# Minibinder design against 4-oxalocrotonate tautomerase

The target is 4-oxalocrotonate tautomerase from Pseudomonadota.

Target sequence: MPMIELSFSAGALPEPNLKALLHRATKVLMWWEKIPDTEAARHVAWTFAQEFPEGRLNIGGMGPGKPRYRYTVSTIEGLMDDRAKQGVMRDLVRITLEAEGVPHDHENAARVWCLFNDVPRSNWGIGGVPFAPSGYLSCLSEIQTGADKPVR

Starting binder sequence: SKYEEEKEEYLEDKSYIIYEAYVLKKSEARKEGKSEEEAEKIAVKAAKKALKELIEAFEEHAKR

Predicted structure:
Amino acid sequence: MPMIELSFSAGALPEPNLKALLHRATKVLMWWEKIPDTEAARHVAWTFAQEFPEGRLNIGGMGPGKPRYRYTVSTIEGLMDDRAKQGVMRDLVRITLEAEGVPHDHENAARVWCLFNDVPRSNWGIGGVPFAPSGYLSCLSEIQTGADKPVR
Amino acid sequence: SKYEEEKEEYLEDKSYIIYEAYVLKKSEARKEGKSEEEAEKIAVKAAKKALKELIEAFEEHAKR
């Protein structure tokens, strides 16, 4: 259940490059969370992009010089370990600078920030129900064993 | 075993994908005019397929 929110400088990316970046970012996150690229899995991987026009993104209280990118990645607590988070951080920087068309050096990489929110399972609601493995496990158990097994 | 414990934990953590497959196909079957009994059968089949796909994904990642 990964979610990516990208907030960035308006005009930093041509529209086709932004579209490609969002597709790549979705695949980066799915790979590191070990989610297969299936129809059902794609429905639970959401990516948002929000541009901030001049005057709405300040660096040190001033307008931005070069473009800035902030990724906020929300996942259920425990689903991504430190290795996976580091992989996401590296991959998101790489694909962002490729989309902007600039070299991957220290100065450019520093313009891309990535934050993680580890959301407790009870704090992640889907259709008005908090994520609880016991609820999904009940559904999964019924599917695996069939509907007619006696309960004792 | 450690492998079987990891597989079970992975399937628990991805179980929402199985639920999503169930819901998506049940909704689609209803829109096609299927009865509730037929929509349930279609949804259950989709959930079983999603489970198989997750097991395959776990096995692929275990090789890496």
């Amino acid at each position: 259940m990964p979610m990516i929110e990208l907030s960035f400088s308006a005009g930093a990316l041509p529209e086709p490059n932004l579209k490609a970046l969002l597709h790549r970012a979705t695949k980066v996150l799915m790979w590191w969370e070990k989610i297969p690229d299936t129809e059902a899995a794609r429905h639970v991987a959401w990516t948002f992009a929000q541009e901030f026009p001049e005057g709405r993104l300040n660096i040190g209280g001033m307008g931005p010089g070069k473009p800035r990118y902030r990724y906020t990645v929300s996942t259920i607590e425990g689903l991504m370990d430190d290795r996976a988070k580091q992989g996401v951080m590296r991959d998101l920087v790489r694909i962002t600078l490729e989309a902007e068309g600039v070299p991957h050096d220290h100065e450019n990489a520093a313009r891309v920030w990535c934050l993680f929110n580890d959301v407790p399972r009870s704090n992640w609601g889907i259709g008005g129900v908090p994520f609880a493995p016991s609820g999904y496990l009940s559904c999964l158990s019924e599917i695996q064993t069939g509907a007619d097994k006696p309960v004792r | 075993s450690k492998y079987e414990e990891e597989k079970e934990e992975y399937l628990e953590d991805k179980s929402y994908i199985i639920y999503e497959a169930y819901v998506l196909k049940k909704s689609e079957a209803r829109k096609e005019g299927k009865s509730e009994e037929e929509a349930e059968k279609i949804a259950v089949k989709a959930a079983k397929k999603a489970l198989k796909e997750l097991i395959e994904a776990f096995e692929e990642h275990a090789k890496r």

All structures and binding effects described here are computational predictions, with no experimental measurement behind them.

## Contacts along the two binder helices

Step 1 makes the binder changes E12N and E40H. E12, in helix 1, lies against target L137, while E40, in helix 2, has no lasting contact. Predicted affinity is higher, and this design becomes the current lead. N12 rests on target G135 and hydrogen-bonds to the Y136 backbone, and H40 grazes target I143 and Q144. Binder L11 gains target Y136 as Y16 and Y19 leave it. The small amide probably suits the exposed backbone, although either change could be responsible.

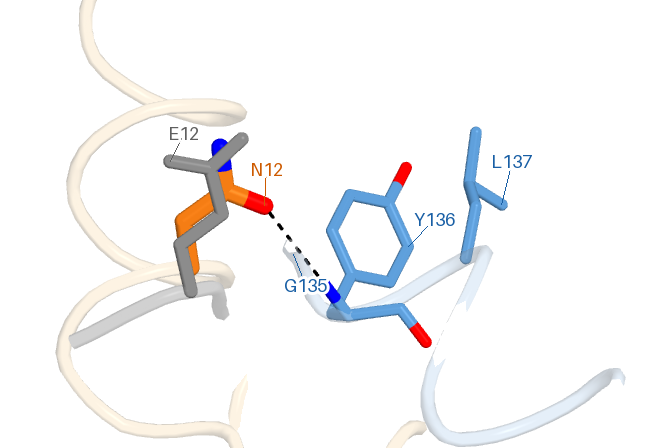
E12N near target G135, Y136 and L137, with the old side chain gray, the new one orange and target residues blue. Here and below, any dashes link polar atoms that lie close in one sampled model; the discussion ignores those that don't recur across predictions.

Step 2 tries L11V and H40F, altering the leucine on target Y136 and the histidine beside I143 and Q144. The variant is expected to be a weaker binder than the current lead. F40 reaches target G146 and A147, but V11 has no steady partner and N12 loses its backbone hydrogen bond. Valine may be too short to support this patch.

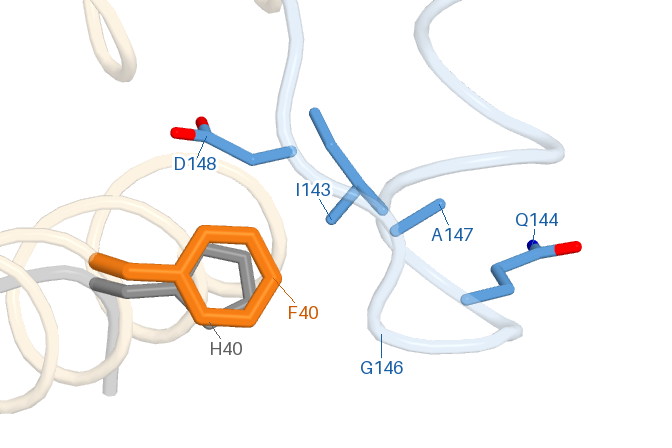
H40F near target I143, Q144, G146 and A147.

In step 3, N12G removes the amide at target G135 and Y136, and E20A shortens a helix 1 residue lying on target A40, H43 and V44. The pair comes out behind in the prediction. G12 only skims its neighbors, and A20 keeps just a faint contact with target V44. Both sites probably need more side chain.

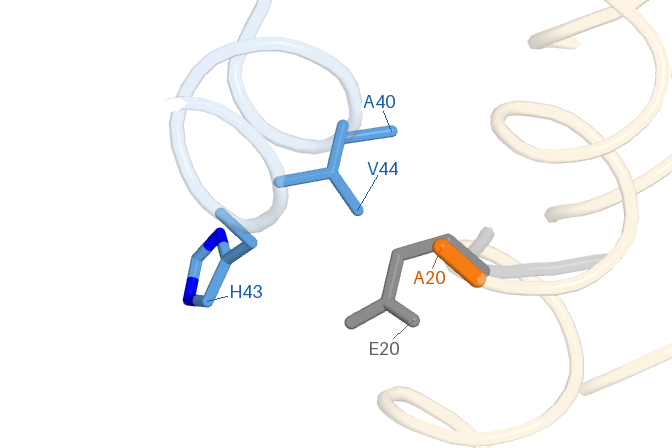
E20A beside target A40, H43 and V44.

Step 4 combines Y10P and I17V in helix 1. Y10 rests on target K34 and hydrogen-bonds to its backbone, and I17 contacts target I35 and A41. The result is far inferior by the score. The model cannot place this binder reliably, so its contacts are uncertain. Proline lacks the backbone NH that a helix uses and may distort this one, but the smaller valine could also contribute.

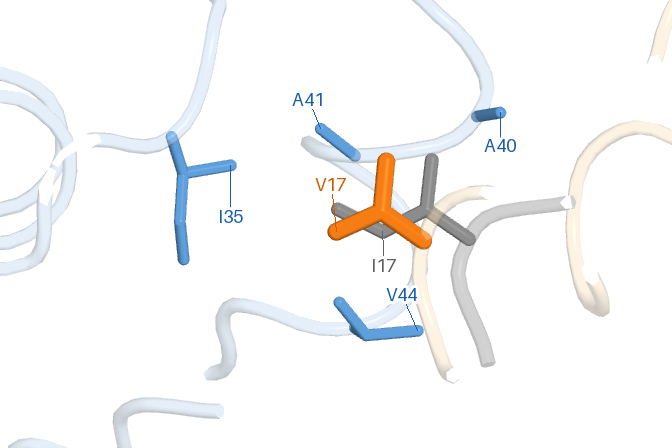
I17V with target I35, A40, A41 and V44.

Step 5 introduces Y19R in helix 1 and K48F in helix 2. Y19 touches target C139, I143 and P150, and K48 touches target Q144. The changes are predicted to stabilize the complex, and both enter the current lead. R19 keeps C139 and forms a salt bridge with target E142, while F48 covers L140 as well as Q144. Binder S15 also gains a hydrogen bond to the target S134 backbone. Charge pairing and added nonpolar burial are both plausible causes.

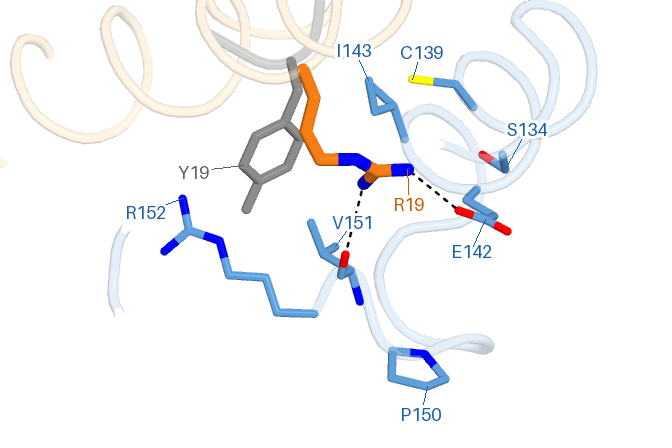
Y19R near target C139, E142, I143 and P150.

## The target surface from M1 to V44 and its neighbors

Step 6 pairs Y10F with L24A. Y10 holds the hydrogen bond to the target K34 backbone, and L24, farther along helix 1, meets target E39 and H43. Predicted affinity is lower. F10 still lies on K34 but, lacking a hydroxyl, loses the bond, and A24 hardly reaches H43. Either loss may outweigh the salt bridge that binder K14 gains with target E33.

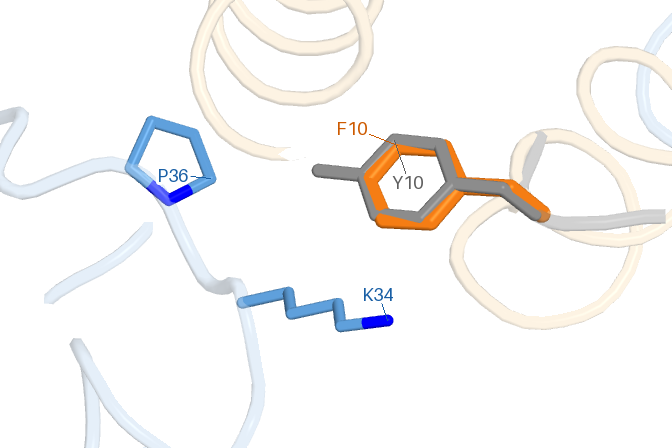
Y10F beside target K34 and P36.

The changes in step 7 are R19Y and H61R. R19 pairs with target E142, and H61, late in helix 2, sits against target W31 and K34. This design falls far behind in the prediction. R61 retains both neighbors and adds a hydrogen bond to the W31 backbone, whereas Y19 contacts only target I143. Losing the salt bridge is a likely cost, though a flexible arginine may also replace the histidine ring poorly.

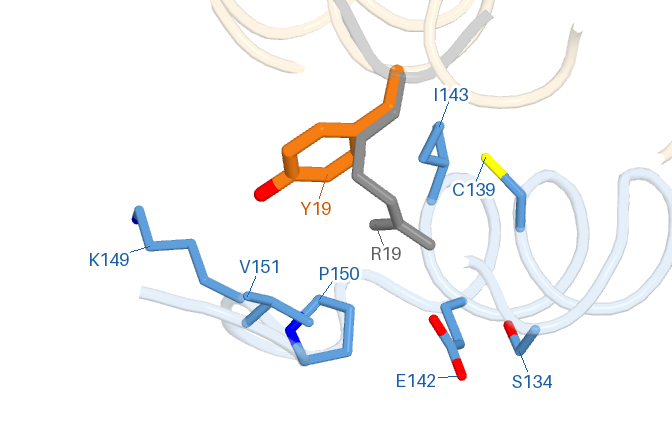
R19Y near target C139, E142 and I143.

Step 8 tests V23A and R64Q. V23, in helix 1, has no persistent target contact, and the terminal R64 just brushes target R83. Predicted affinity is essentially unchanged, so the current lead stands. A23 also stays clear of the target, and Q64 lightly touches target W31. Neither position appears to contribute much here.

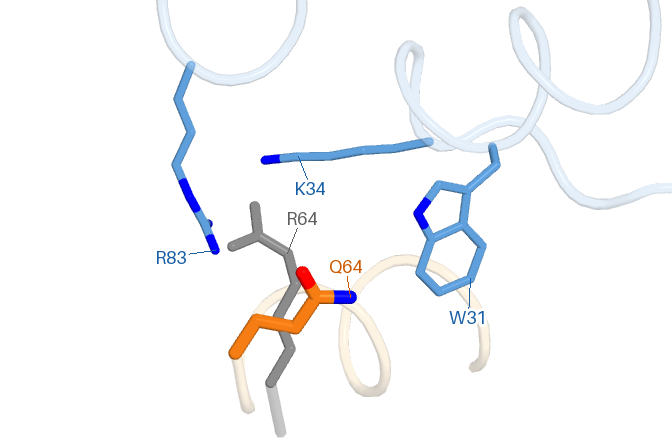
R64Q with target W31, K34 and R83.

Step 9 makes L11I and Y16F. L11 lies on target Y136, while Y16 contacts target M1, V44 and F131 and hydrogen-bonds to E33 and the M1 backbone. The variant is expected to be a much weaker binder. I11 keeps Y136 and F16 adds target I126, but both hydrogen bonds disappear, as does the one from binder S15. The tyrosine hydroxyl probably anchors the ring in this partly polar site, although isoleucine's branching may also disturb the helix.

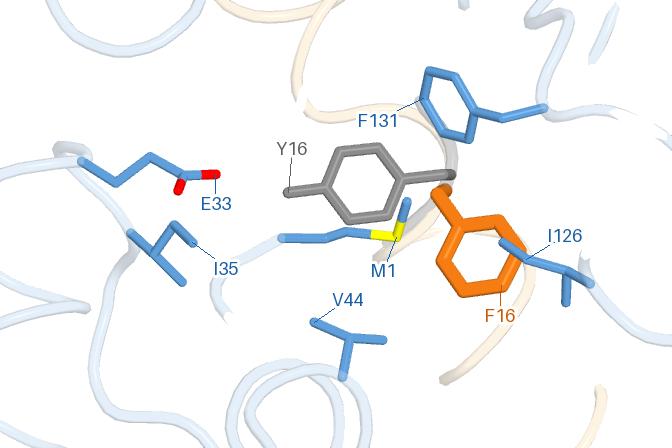
Y16F among target M1, E33, V44, I126 and F131.

Step 10 replaces two acidic helix 1 residues through D13N and E20M. D13 touches target L79 and forms a salt bridge with R121, and E20 now contacts only target V44. The design is superior by the score and becomes the current lead. N13 keeps L79 and hydrogen-bonds to R121, while M20 spans target A40, H43 and V151. Binder L24 shifts from target E39 to A40, and E39 loses both its salt bridge with binder K25 and its like-charge neighbor, binder E28. Methionine's flexible, nonpolar chain plausibly fills the site better, but its effect is not separated from that of N13.

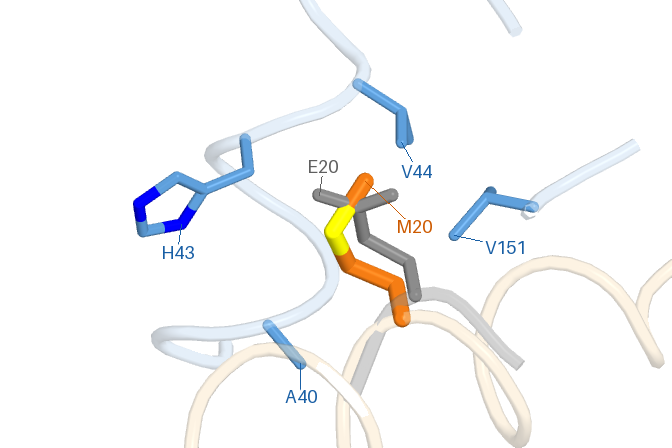
E20M among target A40, H43, V44 and V151.

## Helix 1 and its flanking contacts

Step 11 applies E8Y and K26A to helix 1, where E8 grazes target Y136 and K26 grazes target G146. The pair is predicted to destabilize the complex. Y8 settles against Y136, A26 has no regular partner, and binder S15 loses target C139. These small shifts do not clearly explain the result.

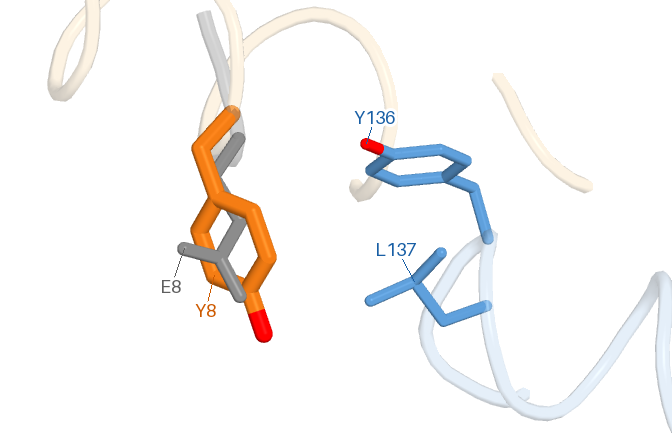
E8Y near target Y136 and L137.

In step 12, the changes are L24Y and K25R. L24 covers target A40 and H43, and K25 makes slight contact with target E39. Predicted affinity is lower than for the current lead. Y24 retains only H43, R25 finds no stable partner, and binder M20 loses both A40 and H43. Binder E28 also returns near the similarly charged target E39. The larger ring may displace the neighboring methionine.

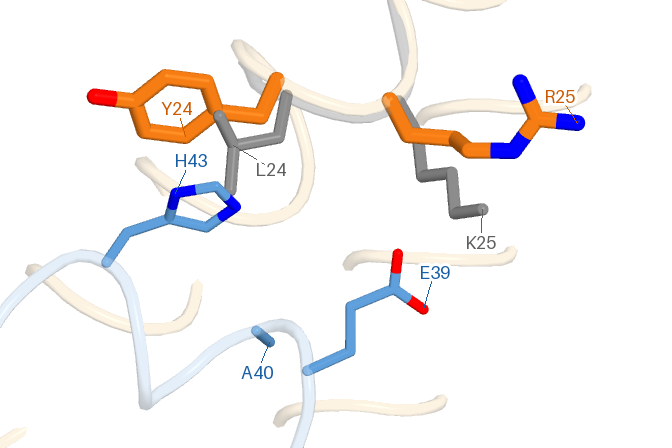
L24Y and K25R beside target E39, A40 and H43.

Step 13 combines L11V with R19V. L11 rests on target Y136, while R19 runs along target C139, K149 and V151 and pairs with E142. The design is far inferior by the score. V11 disengages, V19 scarcely reaches C139, and binder S15 loses its hydrogen bond. The drop is larger than with L11V in step 2, which suggests that arginine's reach and charge matter, though the lead and the accompanying change differ.

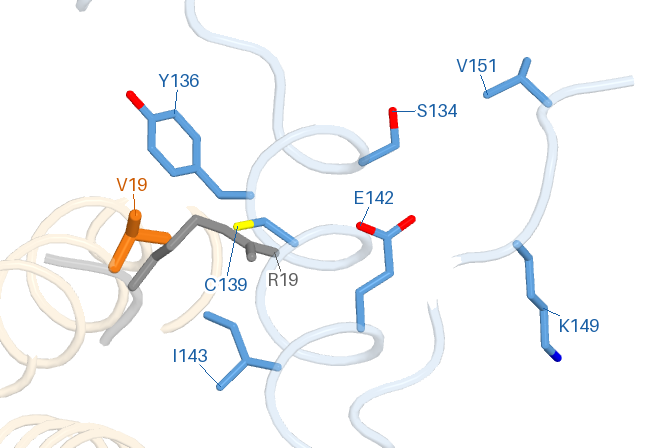
R19V near target C139, E142, K149 and V151.

Step 14 tries S15A and I17L. S15 hydrogen-bonds to the target S134 backbone and touches Y136 and C139, and I17 meets target I35 and A41. The variant comes out behind in the prediction. A15 keeps only Y136 and L17 only A41, while binder M20 loses target H43. The serine hydroxyl, isoleucine's particular shape, or both seem to be useful.

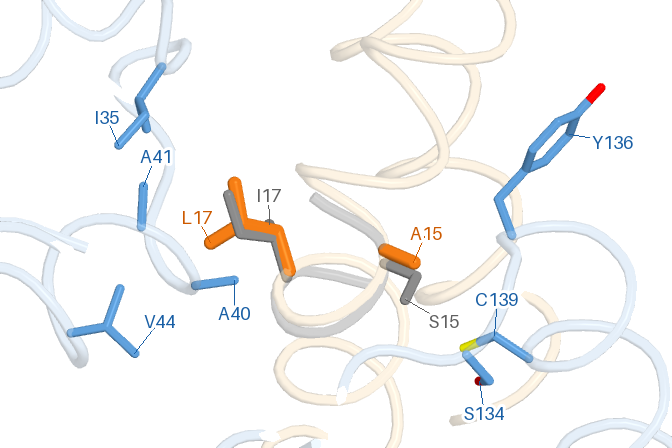
S15A and I17L with target I35, A41, S134, Y136 and C139.

## Helix 2 and the interface rim

Step 15 makes L24K in helix 1 and L51G in helix 2. The first leucine contacts target A40 and H43, and the second contacts target Y136. Predicted affinity is much lower. K24 keeps only H43, binder M20 again loses A40 and H43, and G51 is almost out of reach of Y136. Lysine may suit the nonpolar patch poorly, and glycine both removes packing and tends to loosen a helix.

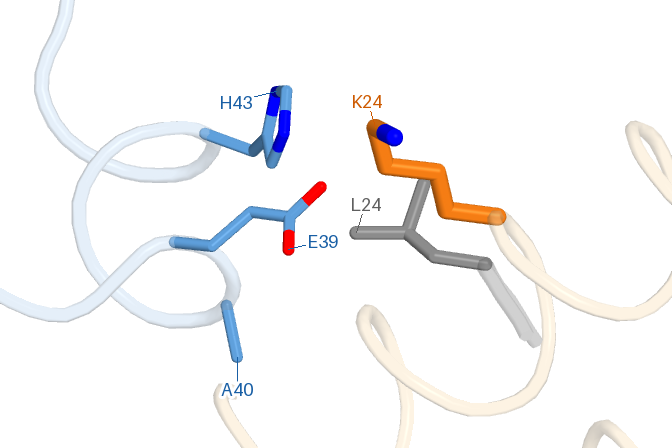
L24K beside target E39, A40 and H43.

Step 16 alters adjacent helix 2 residues with A47F and F48S. A47 faces target I143, and F48 lies over target L140 and Q144. The changes are predicted to destabilize the complex substantially. F47 reaches target C139, L140 and I143, but S48 detaches, and binder S15 loses its hydrogen bond and its C139 contact. Moving the ring one position apparently cannot replace F48 and may crowd helix 1.

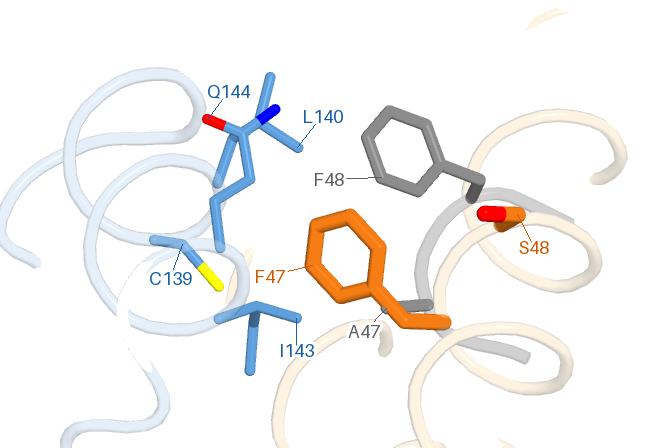
A47F and F48S against target C139, L140, I143 and Q144.

Step 17 tests H40N and H61K. Binder H40 now lies on target Q144 and hydrogen-bonds to its backbone, and H61 contacts target W31 and K34. A much weaker binder is expected. N40 loses the Q144 interactions, while K61 hydrogen-bonds to the W31 backbone but no longer lies against that residue. As in step 7, a long cation at position 61 accompanies a large decline. This hints at a preference for histidine, although neither step isolates it.

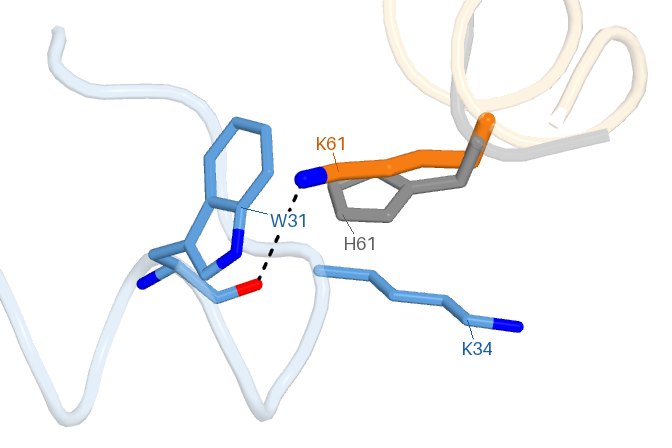
H61K beside target W31 and K34.

Step 18 introduces K14Y and R64I. K14, in helix 1, forms a salt bridge and a backbone hydrogen bond with target E33, and R64 now rests on target W31. The design lands far behind in the prediction. I64 keeps W31, and Y14 hydrogen-bonds to E33 and contacts target M1, I35 and L79. However, the salt bridge is gone, and binder Y16 loses its bond to the M1 backbone. Since position 64 tolerated glutamine, the lost charge and added bulk at position 14 are the likelier causes.

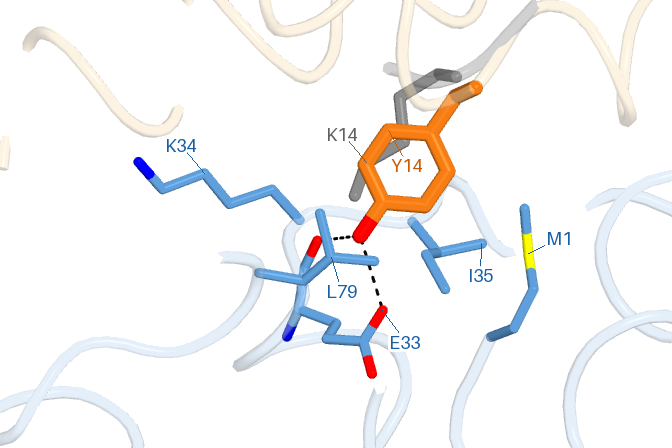
K14Y among target M1, E33, I35 and L79.

## The resulting interface

The best design is the lead from step 10, which carries E12N, D13N, Y19R, E20M, E40H and K48F. Its predicted affinity is much higher than that of the starting binder, and its interface is modelled with confidence.

Final binder sequence: SKYEEEKEEYLNNKSYIIRMAYVLKKSEARKEGKSEEEAHKIAVKAAFKALKELIEAFEEHAKR

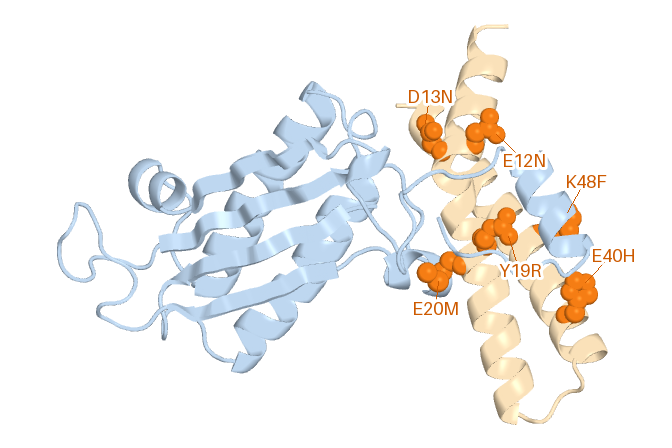
The final complex, with the target pale blue, the binder pale orange and side chains that differ from the start as orange spheres.

Because every step pairs changes, preferences at single positions remain inferences. The predictions favor a binder whose first helix supplies well-placed polar groups. Binder Y10, S15 and Y16 offer hydroxyls to the target backbone at K34, S134 and M1, while the amides of N12 and N13 meet the target Y136 backbone and R121. Long, positive side chains at binder positions 14 and 19 pair with target E33 and E142.

Around these, the predictions favor fitted nonpolar residues: binder L11 and L51 on target Y136, I17 on target I35 and A41, and M20 and L24 on target A40 and H43. On helix 2, they favor a small residue at 47 beside an aromatic ring at 48 that covers target L140 and Q144. Histidines at binder positions 40 and 61 suit target Q144 and W31, respectively.

The predictions argue against removing those hydroxyls or positive charges, shortening the nonpolar anchors, and putting proline or glycine in the helices. Aromatic rings at binder positions 8, 14, 24 and 47 also appear only in designs with lower predicted affinity, so added contact is not enough when neighboring interactions are lost.